A tryptophan on one of the target's helices makes a natural landmark for this site: a broad aromatic face, with the tip of a binder loop resting against it. The target is a heme oxygenase from an unclassified Solibacillus, and the chain shown may be one domain of it. The binder is a nanobody, a single antibody domain that grips mostly through three loops, CDR1, CDR2 and CDR3. Everything here about structure or binding comes from computational prediction, not from experiment.

Target sequence: MYTVTNRILVKKGMGHKMAPAFTSGKALLNWGGFHKVEVNVCTQDEAHDEMNVMMYWDTLEQFEAWRASDDFKAAHSRGSEGSGGHGESPVISNRVVISEIVAVLA

Starting nanobody: QVQLVESGGGLVQPRGSLRLSCAASGFLYIPLKMSWYRQAPGKEREMVSTIWNVGDFIIYSDSVKGRFTISRDNAKNTVYLHMNSLKPEDTAVYYCNANDGFRTPWGQGTQVTVSS

Modelled complex:
Amino acid sequence: MYTVTNRILVKKGMGHKMAPAFTSGKALLNWGGFHKVEVNVCTQDEAHDEMNVMMYWDTLEQFEAWRASDDFKAAHSRGSEGSGGHGESPVISNRVVISEIVAVLA
Amino acid sequence: QVQLVESGGGLVQPRGSLRLSCAASGFLYIPLKMSWYRQAPGKEREMVSTIWNVGDFIIYSDSVKGRFTISRDNAKNTVYLHMNSLKPEDTAVYYCNANDGFRTPWGQGTQVTVSS
């Protein structure tokens, strides 16, 4: 079993504000290999919050099949990366971390 | 299945106004950010505006700042682009994009034509 976690560093105070509320999950609940998704917030650091969207999958192949199910439109995603935008992002950085669960005590 | 459906495109006179809508459905949760992009004939797709799921965080491209306003209704899972002071240079297909932290789906686009 694997965890696929998007670890999102956000501006201090934004972790709980940005943490998503689930609006629809029935299609994903029926996707092969999906177990659950949870959102957790770490507020221990004084400079930022960390918001983690953590998914649990039987195999990486099943996760990738789910992620790729809409990828045909990604070929249109060439954007003006680095073009002069005006405004502010609440996100400082993010990292998708894939980990194998090798032991469980429950 | 996730879907993004744009609407509100059309033909408009210079200095006119138009409101685009993008209705999102099938997402596990409200996307973390939603964006408008546009593509004029013979040009690469470019970012127009981005809004995060907390509505105080907004980015505009230089070419539209002060004329366009992005807004978001989280209850309807819908993003809007209010376009004012339209110019012929704004003529393009406008695409909605969402990022849920794992996938970045696109809508099919809506045509905006500003007459010269």
């Amino acid at each position: 079993m694997y965890t696929v976690t998007n670890r999102i560093l956000v501006k201090k105070g934004m972790g709980h504000k940005m943490a998503p509320a689930f609006t629809s999950g029935k299609a994903l609940l029926n996707w092969g290999g999906f177990h659950k998704v949870e959102v957790n917030v770490c507020t221990q650091d004084e400079a930022h919050d960390e918001m983690n969207v953590m998914m649990y999958w039987d195999t990486l192949e099943q996760f990738e099949a789910w992620r790729a199910s809409d990828d045909f439109k990604a070929a249109h995603s060439r954007g003006s990366e680095g073009s002069g935008g005006h405004g502010e992002s609440p996100v400082i950085s993010n990292r998708v971390v894939i980990s194998e669960i090798v032991a469980v005590l429950a | 299945q996730v879907q993004l459906v744009e609407s509100g495109g059309g033909l408009v006179q210079p200095r006119g106004s138009l409101r685009l809508s993008c209705a999102a459905s099938g997402f596990l949760y409200i996307p973390l950010k939603m964006s408008w992009y546009r593509q004029a004939p013979g040009k690469e797709r470019e970012m127009v505006s981005t809004i995060w799921n907390v509505g105080d965080f907004i980015i505009y491209s230089d070419s539209v700042k002060g004329r366009f306003t992005i807004s978001r209704d989280n209850a309807k899972n819908t993003v809007y682009l209010h376009m004012n002071s339209l110019k012929p240079e704004d003529t393009a297909v406008y695409y909605c994009n969402a990022n849920d932290g794992f996938r970045t789906p696109w809508g099919q686009g809506t045509q905006v034509t500003v007459s010269s």

Residues are numbered straight along each chain, not by an antibody scheme. The landmark is the target's Trp66. In the starting model, the binder's Phe102 (CDR3) sits against it and among Val4, Asn6, Val53, Met55 and Phe63. CDR1 lies along the target's Pro20–Thr23 loop, and CDR2 reaches Met14, Met18 and the Glu88–Pro90 stretch. Each mutant below is compared with the template, meaning the best design so far.

## Isoleucine in place of Phe57

Does this CDR2 edit represent an improvement in binding to the target? No, a predicted regression, so the template stays. Phe57 lies across the target's Lys11, Met14, Glu88, Ser89 and Pro90. Isoleucine keeps only Met14 and Pro90, and the whole pose shifts. The likely reason is size: a smaller side chain covers less of this patch.

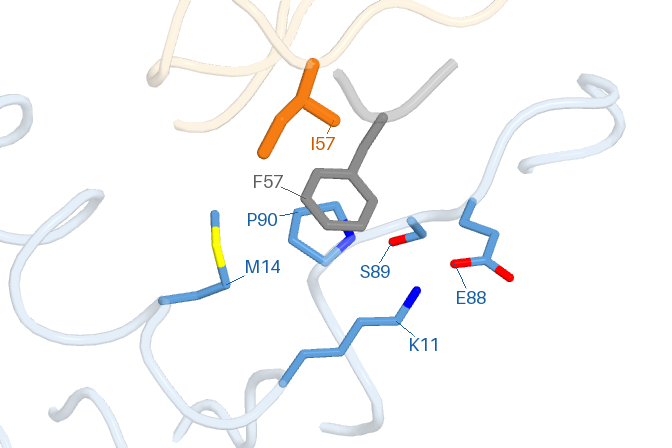
Isoleucine (orange) in place of Phe57 (gray), with the target's Lys11, Met14, Glu88, Ser89 and Pro90 in blue. In every panel, a dashed line is a polar contact in that particular model; the text counts only contacts that most of the models share.

## Lysine in place of Arg103

After this CDR3 edit, is the predicted binding going down? No, it stays about level, and the template is kept. Arg103 rests on the target's Trp66 and Arg67 and forms a salt bridge with Asp70. Lysine does all of that, and its side chain adds hydrogen bonds to Ser69 and to the backbone of Trp66. Both residues are long and positively charged, which probably explains the even result; the extra hydrogen bonds bring no predicted gain.

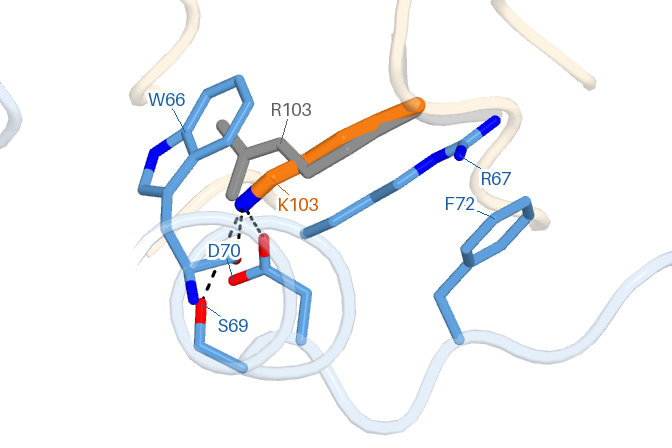
Lysine in place of Arg103, with the target's Trp66, Arg67, Ser69, Asp70 and Phe72.

## Valine in place of Phe57

Is this edit expected to increase the affinity of the binder for the target? No; a large decrease is expected, and the template stands. Of the five target residues that Phe57 touches, valine still reaches only Pro90. Valine is smaller again than isoleucine, so the loss plausibly follows from the contact surface given up.

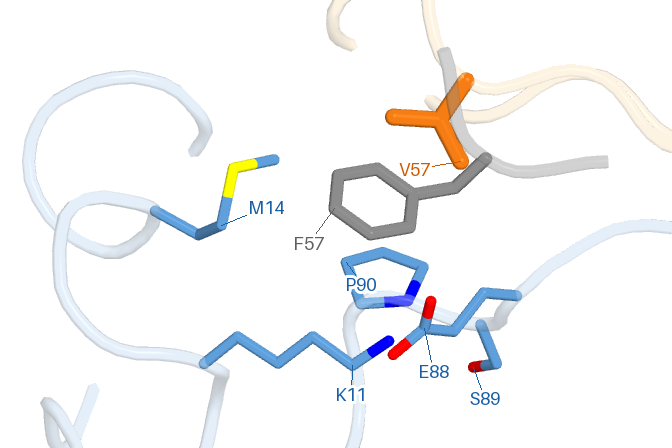
Valine in place of Phe57, with the target's Lys11, Met14, Glu88, Ser89 and Pro90.

## Arginine in place of Tyr29

Is it correct to say that this CDR1 mutant outperforms the template? Incorrect; it is predicted to fall far behind, and the template is unchanged. Tyr29 nestles against the target's Pro20, Phe22 and Val53. With arginine, the model can't settle on a trustworthy placement, so there are no new contacts to read. A positive charge is probably a poor fit for such a hydrophobic setting.

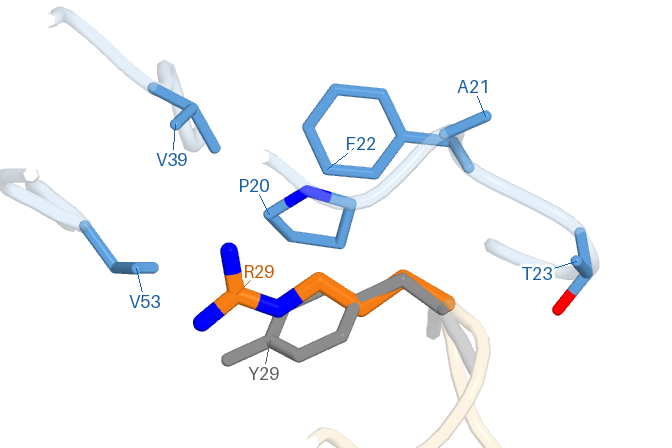
Arginine in place of Tyr29, laid onto the earlier design's pose, with the target's Pro20, Ala21, Phe22, Thr23, Val39 and Val53.

## Threonine in place of Leu28, phenylalanine in place of Tyr29, glycine in place of Arg103

Is this triple edit an upgrade? No, a steep predicted downgrade, and the template remains. Leu28, in CDR1, packs on the target's Phe22, Leu28 and Val37, and its backbone bonds with Thr23 and Ser24. Tyr29 sits on Pro20, Phe22 and Val53, while Arg103 holds Trp66, Arg67 and Asp70. The mutant's pose is too uncertain to show what replaces these contacts. Threonine and glycine both give up side-chain bulk, which may matter, but the three edits can't be separated here.

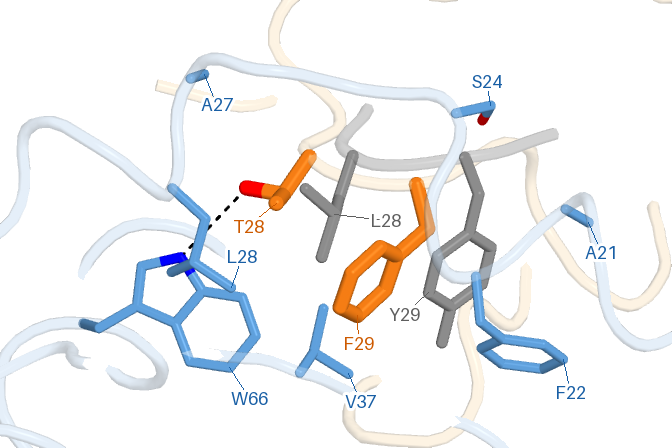
Threonine in place of Leu28 and phenylalanine in place of Tyr29, with the target's Ala21, Phe22, Ser24, Ala27, Leu28, Val37 and Trp66.

## Tryptophan in place of Phe27

Would this edit at the start of CDR1 improve the binder's affinity for the target? No, affinity is predicted to drop, and the template is retained. Phe27 touches the target through its backbone, with a hydrogen bond to Thr23. Tryptophan has no lasting contact of its own, and the neighbouring Leu28 loses its backbone bond to Thr23 as well. The bulkier ring may disturb the loop, though the contacts don't prove it.

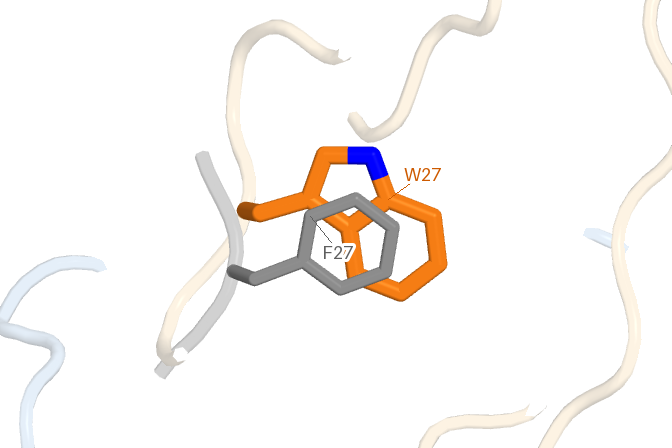
Tryptophan in place of Phe27, with no target residue close enough to be drawn.

## Proline in place of Leu28

Does this mutant represent an improvement in binding to the target? No, a predicted regression; the template carries on. Proline still packs on the target's Leu28 and finds a backbone hydrogen bond with Gly25, but it loses Phe22 and Val37. The binder's Ile30 and Leu32 pick up contacts nearby, evidently not enough to compensate. Proline's smaller hydrophobic surface is a reasonable suspect.

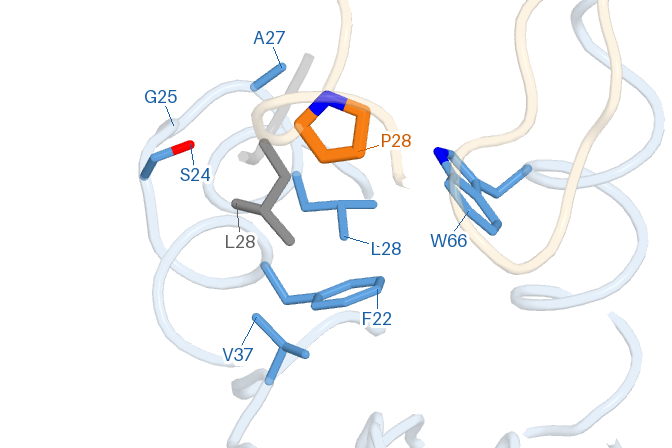
Proline in place of Leu28, with the target's Phe22, Ser24, Gly25, Ala27, Leu28, Val37 and Trp66.

## Phenylalanine in place of Leu28

With this edit, does the predicted binding go down? No, it stays about level, so the template is not replaced. Phenylalanine trades leucine's surroundings for a different hydrophobic group on the target: Leu29, Trp31, Phe34, Met55, Trp57 and Trp66. The backbone bonds with Thr23 and Ser24 disappear. The new aromatic packing seems to pay for what is lost, without a surplus.

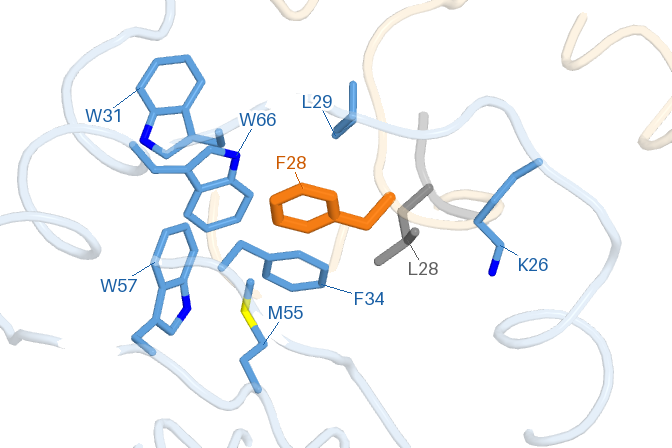
Phenylalanine in place of Leu28, with the target's Lys26, Leu29, Trp31, Phe34, Met55, Trp57 and Trp66.

## Leucine in place of Arg103

Is this edit expected to increase the affinity of the binder for the target? No; no real change is expected, and the template holds its place. Leucine can't form the salt bridge with Asp70, yet it still packs on Trp66, Arg67 and Asp70 as the pose shifts. Together with the lysine result, this suggests that packing across these residues matters at least as much as the charge.

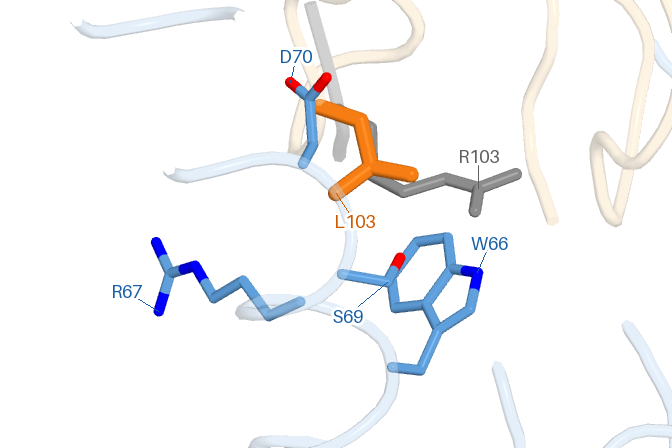
Leucine in place of Arg103, with the target's Trp66, Arg67, Ser69 and Asp70.

## Arginine in place of Leu28

Is it correct to say that this mutant outperforms the template? Incorrect; it is predicted to do far worse, and the template stays. Leu28 has the target's Phe22, Leu28 and Val37 for company. Arginine leaves the model without a dependable pose. Putting a charge among hydrophobic side chains is the probable problem.

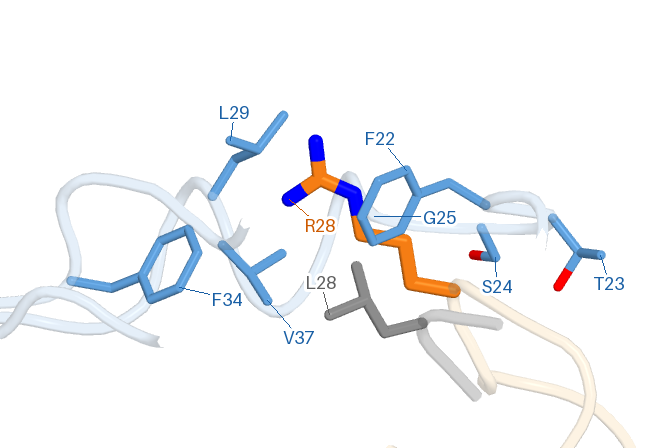
Arginine in place of Leu28, laid onto the earlier design's pose, with the target's Phe22, Thr23, Ser24, Gly25, Leu29, Phe34 and Val37.

## Tyrosine in place of Arg103

Is this edit an upgrade? No, a predicted downgrade, and the template is kept. Tyrosine packs on the target's Ala27 and Trp66 and hydrogen-bonds with Trp66, but it drops both Arg67 and Asp70. The pose shifts too, and the binder's Tyr29 loses Phe22. The rigid aromatic ring apparently can't cover the same ground as arginine, lysine or leucine.

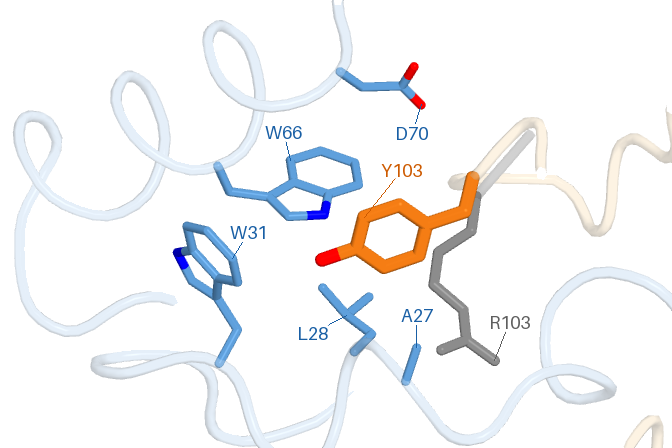
Tyrosine in place of Arg103, with the old binder laid onto the new pose and the target's Ala27, Leu28, Trp31, Trp66 and Asp70.

## Isoleucine in place of Phe27, tryptophan in place of Tyr29, valine in place of Leu32

Would these three CDR1 edits together improve the binder's affinity? No, affinity is predicted to fall sharply, and the template is untouched. In the template, Phe27 gives a backbone hydrogen bond to the target's Thr23, Tyr29 packs on Pro20, Phe22 and Val53, and Leu32 rests on Pro20. No reliable pose emerges for the mutant. All three edits change side-chain size in one short loop, which may be too much at once, but no single one can be blamed.

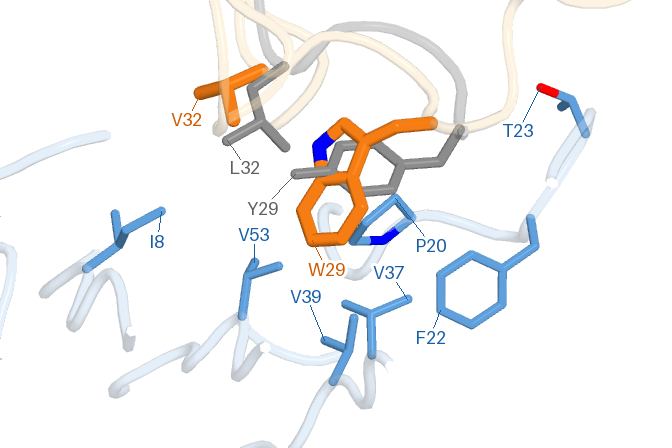
Tryptophan in place of Tyr29 and valine in place of Leu32, laid onto the earlier design's pose, with the target's Ile8, Pro20, Phe22, Thr23, Val37, Val39 and Val53.

## Isoleucine in place of Gly101

Does this CDR3 edit represent an improvement in binding to the target? Yes, a predicted improvement, and this mutant becomes the template. Gly101 offers only a backbone hydrogen bond to the target's Asn6. Isoleucine keeps that bond and adds packing on Asn6, Pro20 and Val53. The gain plausibly comes from placing a hydrophobic side chain where glycine had none.

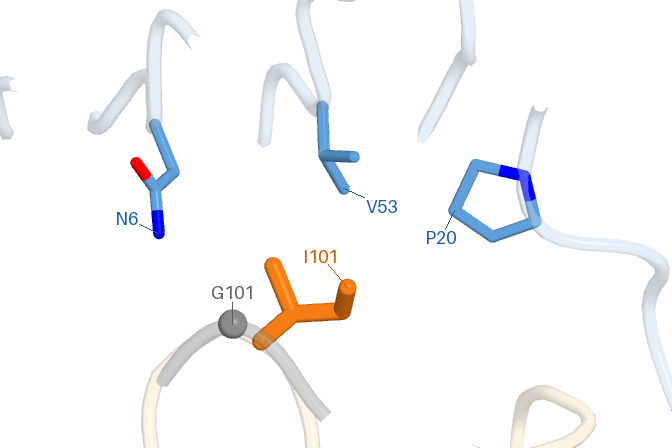
Isoleucine in place of Gly101, with the target's Asn6, Pro20 and Val53.

## Aspartate in place of Phe57, phenylalanine in place of Ile58, leucine in place of Ile101

After these three edits, is the predicted binding going down? Yes, a long way down, so the template with Ile101 stays. There, Phe57 packs on the target's Met14, Glu88 and Pro90, Ile58 only grazes His86, Gly87 and Glu88, and Ile101 covers Asn6, Pro20 and Val53. The mutant yields no pose worth interpreting. Aspartate brings a negative charge close to the target's own Glu88, a plausible handicap, though the shares of the three edits remain unknown.

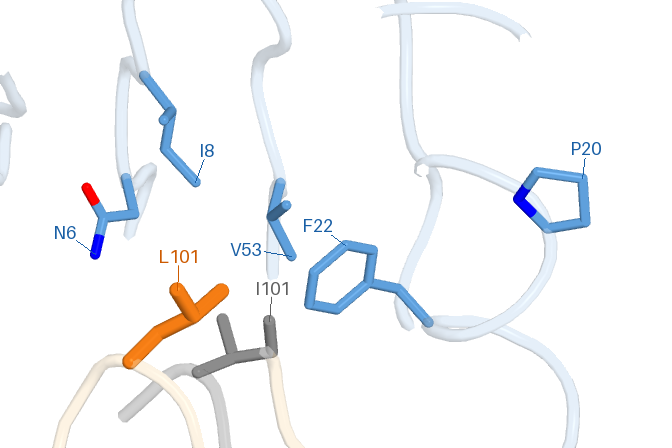
Leucine in place of Ile101, with the target's Asn6, Ile8, Pro20, Phe22 and Val53.

## Phenylalanine in place of Tyr29, valine in place of Ile30, isoleucine in place of Val54

Is this trio expected to increase the affinity of the binder for the target? Yes, an increase is expected, and the mutant becomes the new template. Phe29 keeps Pro20, Phe22 and Val53 and adds the target's Ala21 and Val39. Val30 preserves the backbone bonding with Ala21 that Ile30 had. In CDR2, Ile54 still packs on Met18 but lets go of Lys17. Losing tyrosine's polar hydroxyl may suit the hydrophobic surroundings of position 29, but the edits were not tested apart.

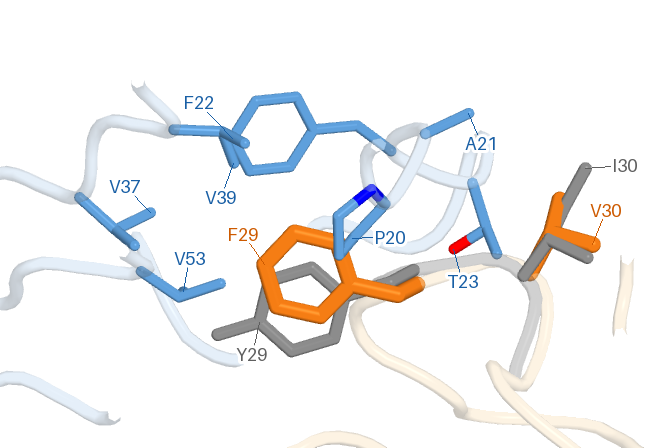
Phenylalanine in place of Tyr29 and valine in place of Ile30, with the target's Pro20, Ala21, Phe22, Thr23, Val37, Val39 and Val53.

## Glutamine in place of Leu28, tryptophan in place of Phe29, leucine in place of Ile59

Is it correct to say that this mutant outperforms the template? Incorrect; it is predicted to underperform badly, and the template is retained. Gln28 gains a hydrogen bond with the target's Trp66 but loses Phe22. Trp29 leaves Pro20, Ala21, Val39 and Val53 for Leu28, Val37, Met55 and Trp66. Leu59, in CDR2, drops Gly85 but keeps Gly87 and Glu88. Tryptophan may simply be too large for the place phenylalanine fills, though the combination hides each edit's share.

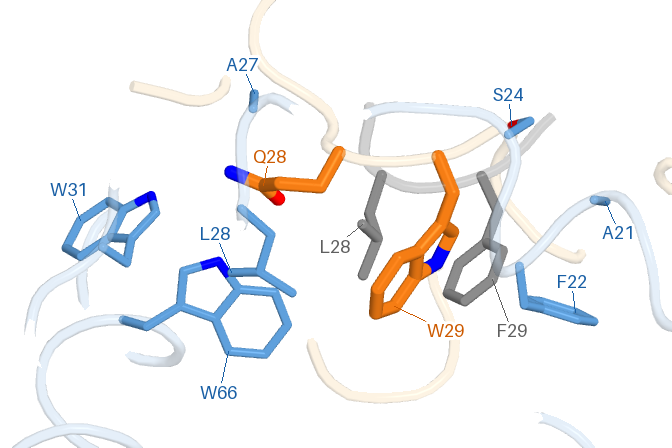
Glutamine in place of Leu28 and tryptophan in place of Phe29, with the target's Ala21, Phe22, Ser24, Ala27, Leu28, Trp31 and Trp66.

## The final design

The best design overall is therefore the mutant with Phe29, Val30, Ile54 and Ile101, predicted to bind far better than the starting nanobody.

Final nanobody: QVQLVESGGGLVQPRGSLRLSCAASGFLFVPLKMSWYRQAPGKEREMVSTIWNIGDFIIYSDSVKGRFTISRDNAKNTVYLHMNSLKPEDTAVYYCNANDIFRTPWGQGTQVTVSS

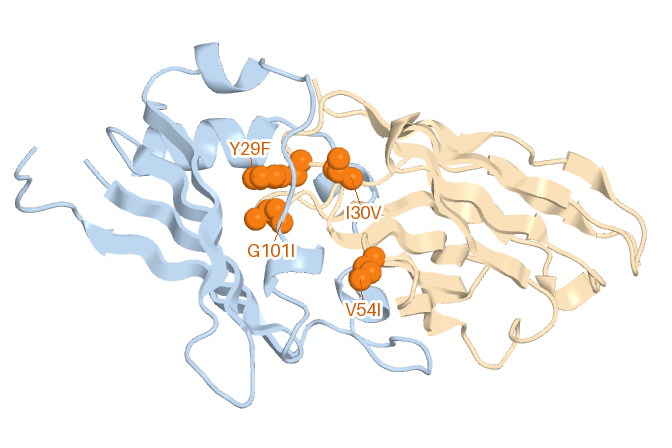
The whole final complex, with the target in pale blue, the binder in pale orange and the side chains that differ from the start as orange spheres.

## What this target wants from a binder

The predictions favor a hydrophobic core flanked by a few polar contacts. In CDR3, Phe102 sits in the middle of the interface, against Trp66 and its neighbours, though it was never varied. Beside it, position 101 favors isoleucine over glycine; leucine there was tried only within a failing trio, so it remains an open question.

In CDR1, position 28 favors a hydrophobic side chain with some bulk. Leucine and phenylalanine come out about even, proline does worse and arginine much worse; threonine and glutamine appear only in losing combinations. Position 29 favors an uncharged aromatic. Phenylalanine belongs to both a winning and a losing set, so its own value is likely but unproven, while tryptophan appears only in losing sets. At position 27, phenylalanine is the safer choice over tryptophan.

In CDR2, position 57 favors the broad ring of phenylalanine, with isoleucine and valine progressively worse. At position 103, arginine, lysine and leucine all serve, so a side chain that packs over Trp66, Arg67 and Asp70 seems to count for more than a positive charge; tyrosine is less suitable.

The things to avoid, as far as these models can tell, are charge in the CDR1 contact area, shrinkage at position 57, and an oversized ring at position 27.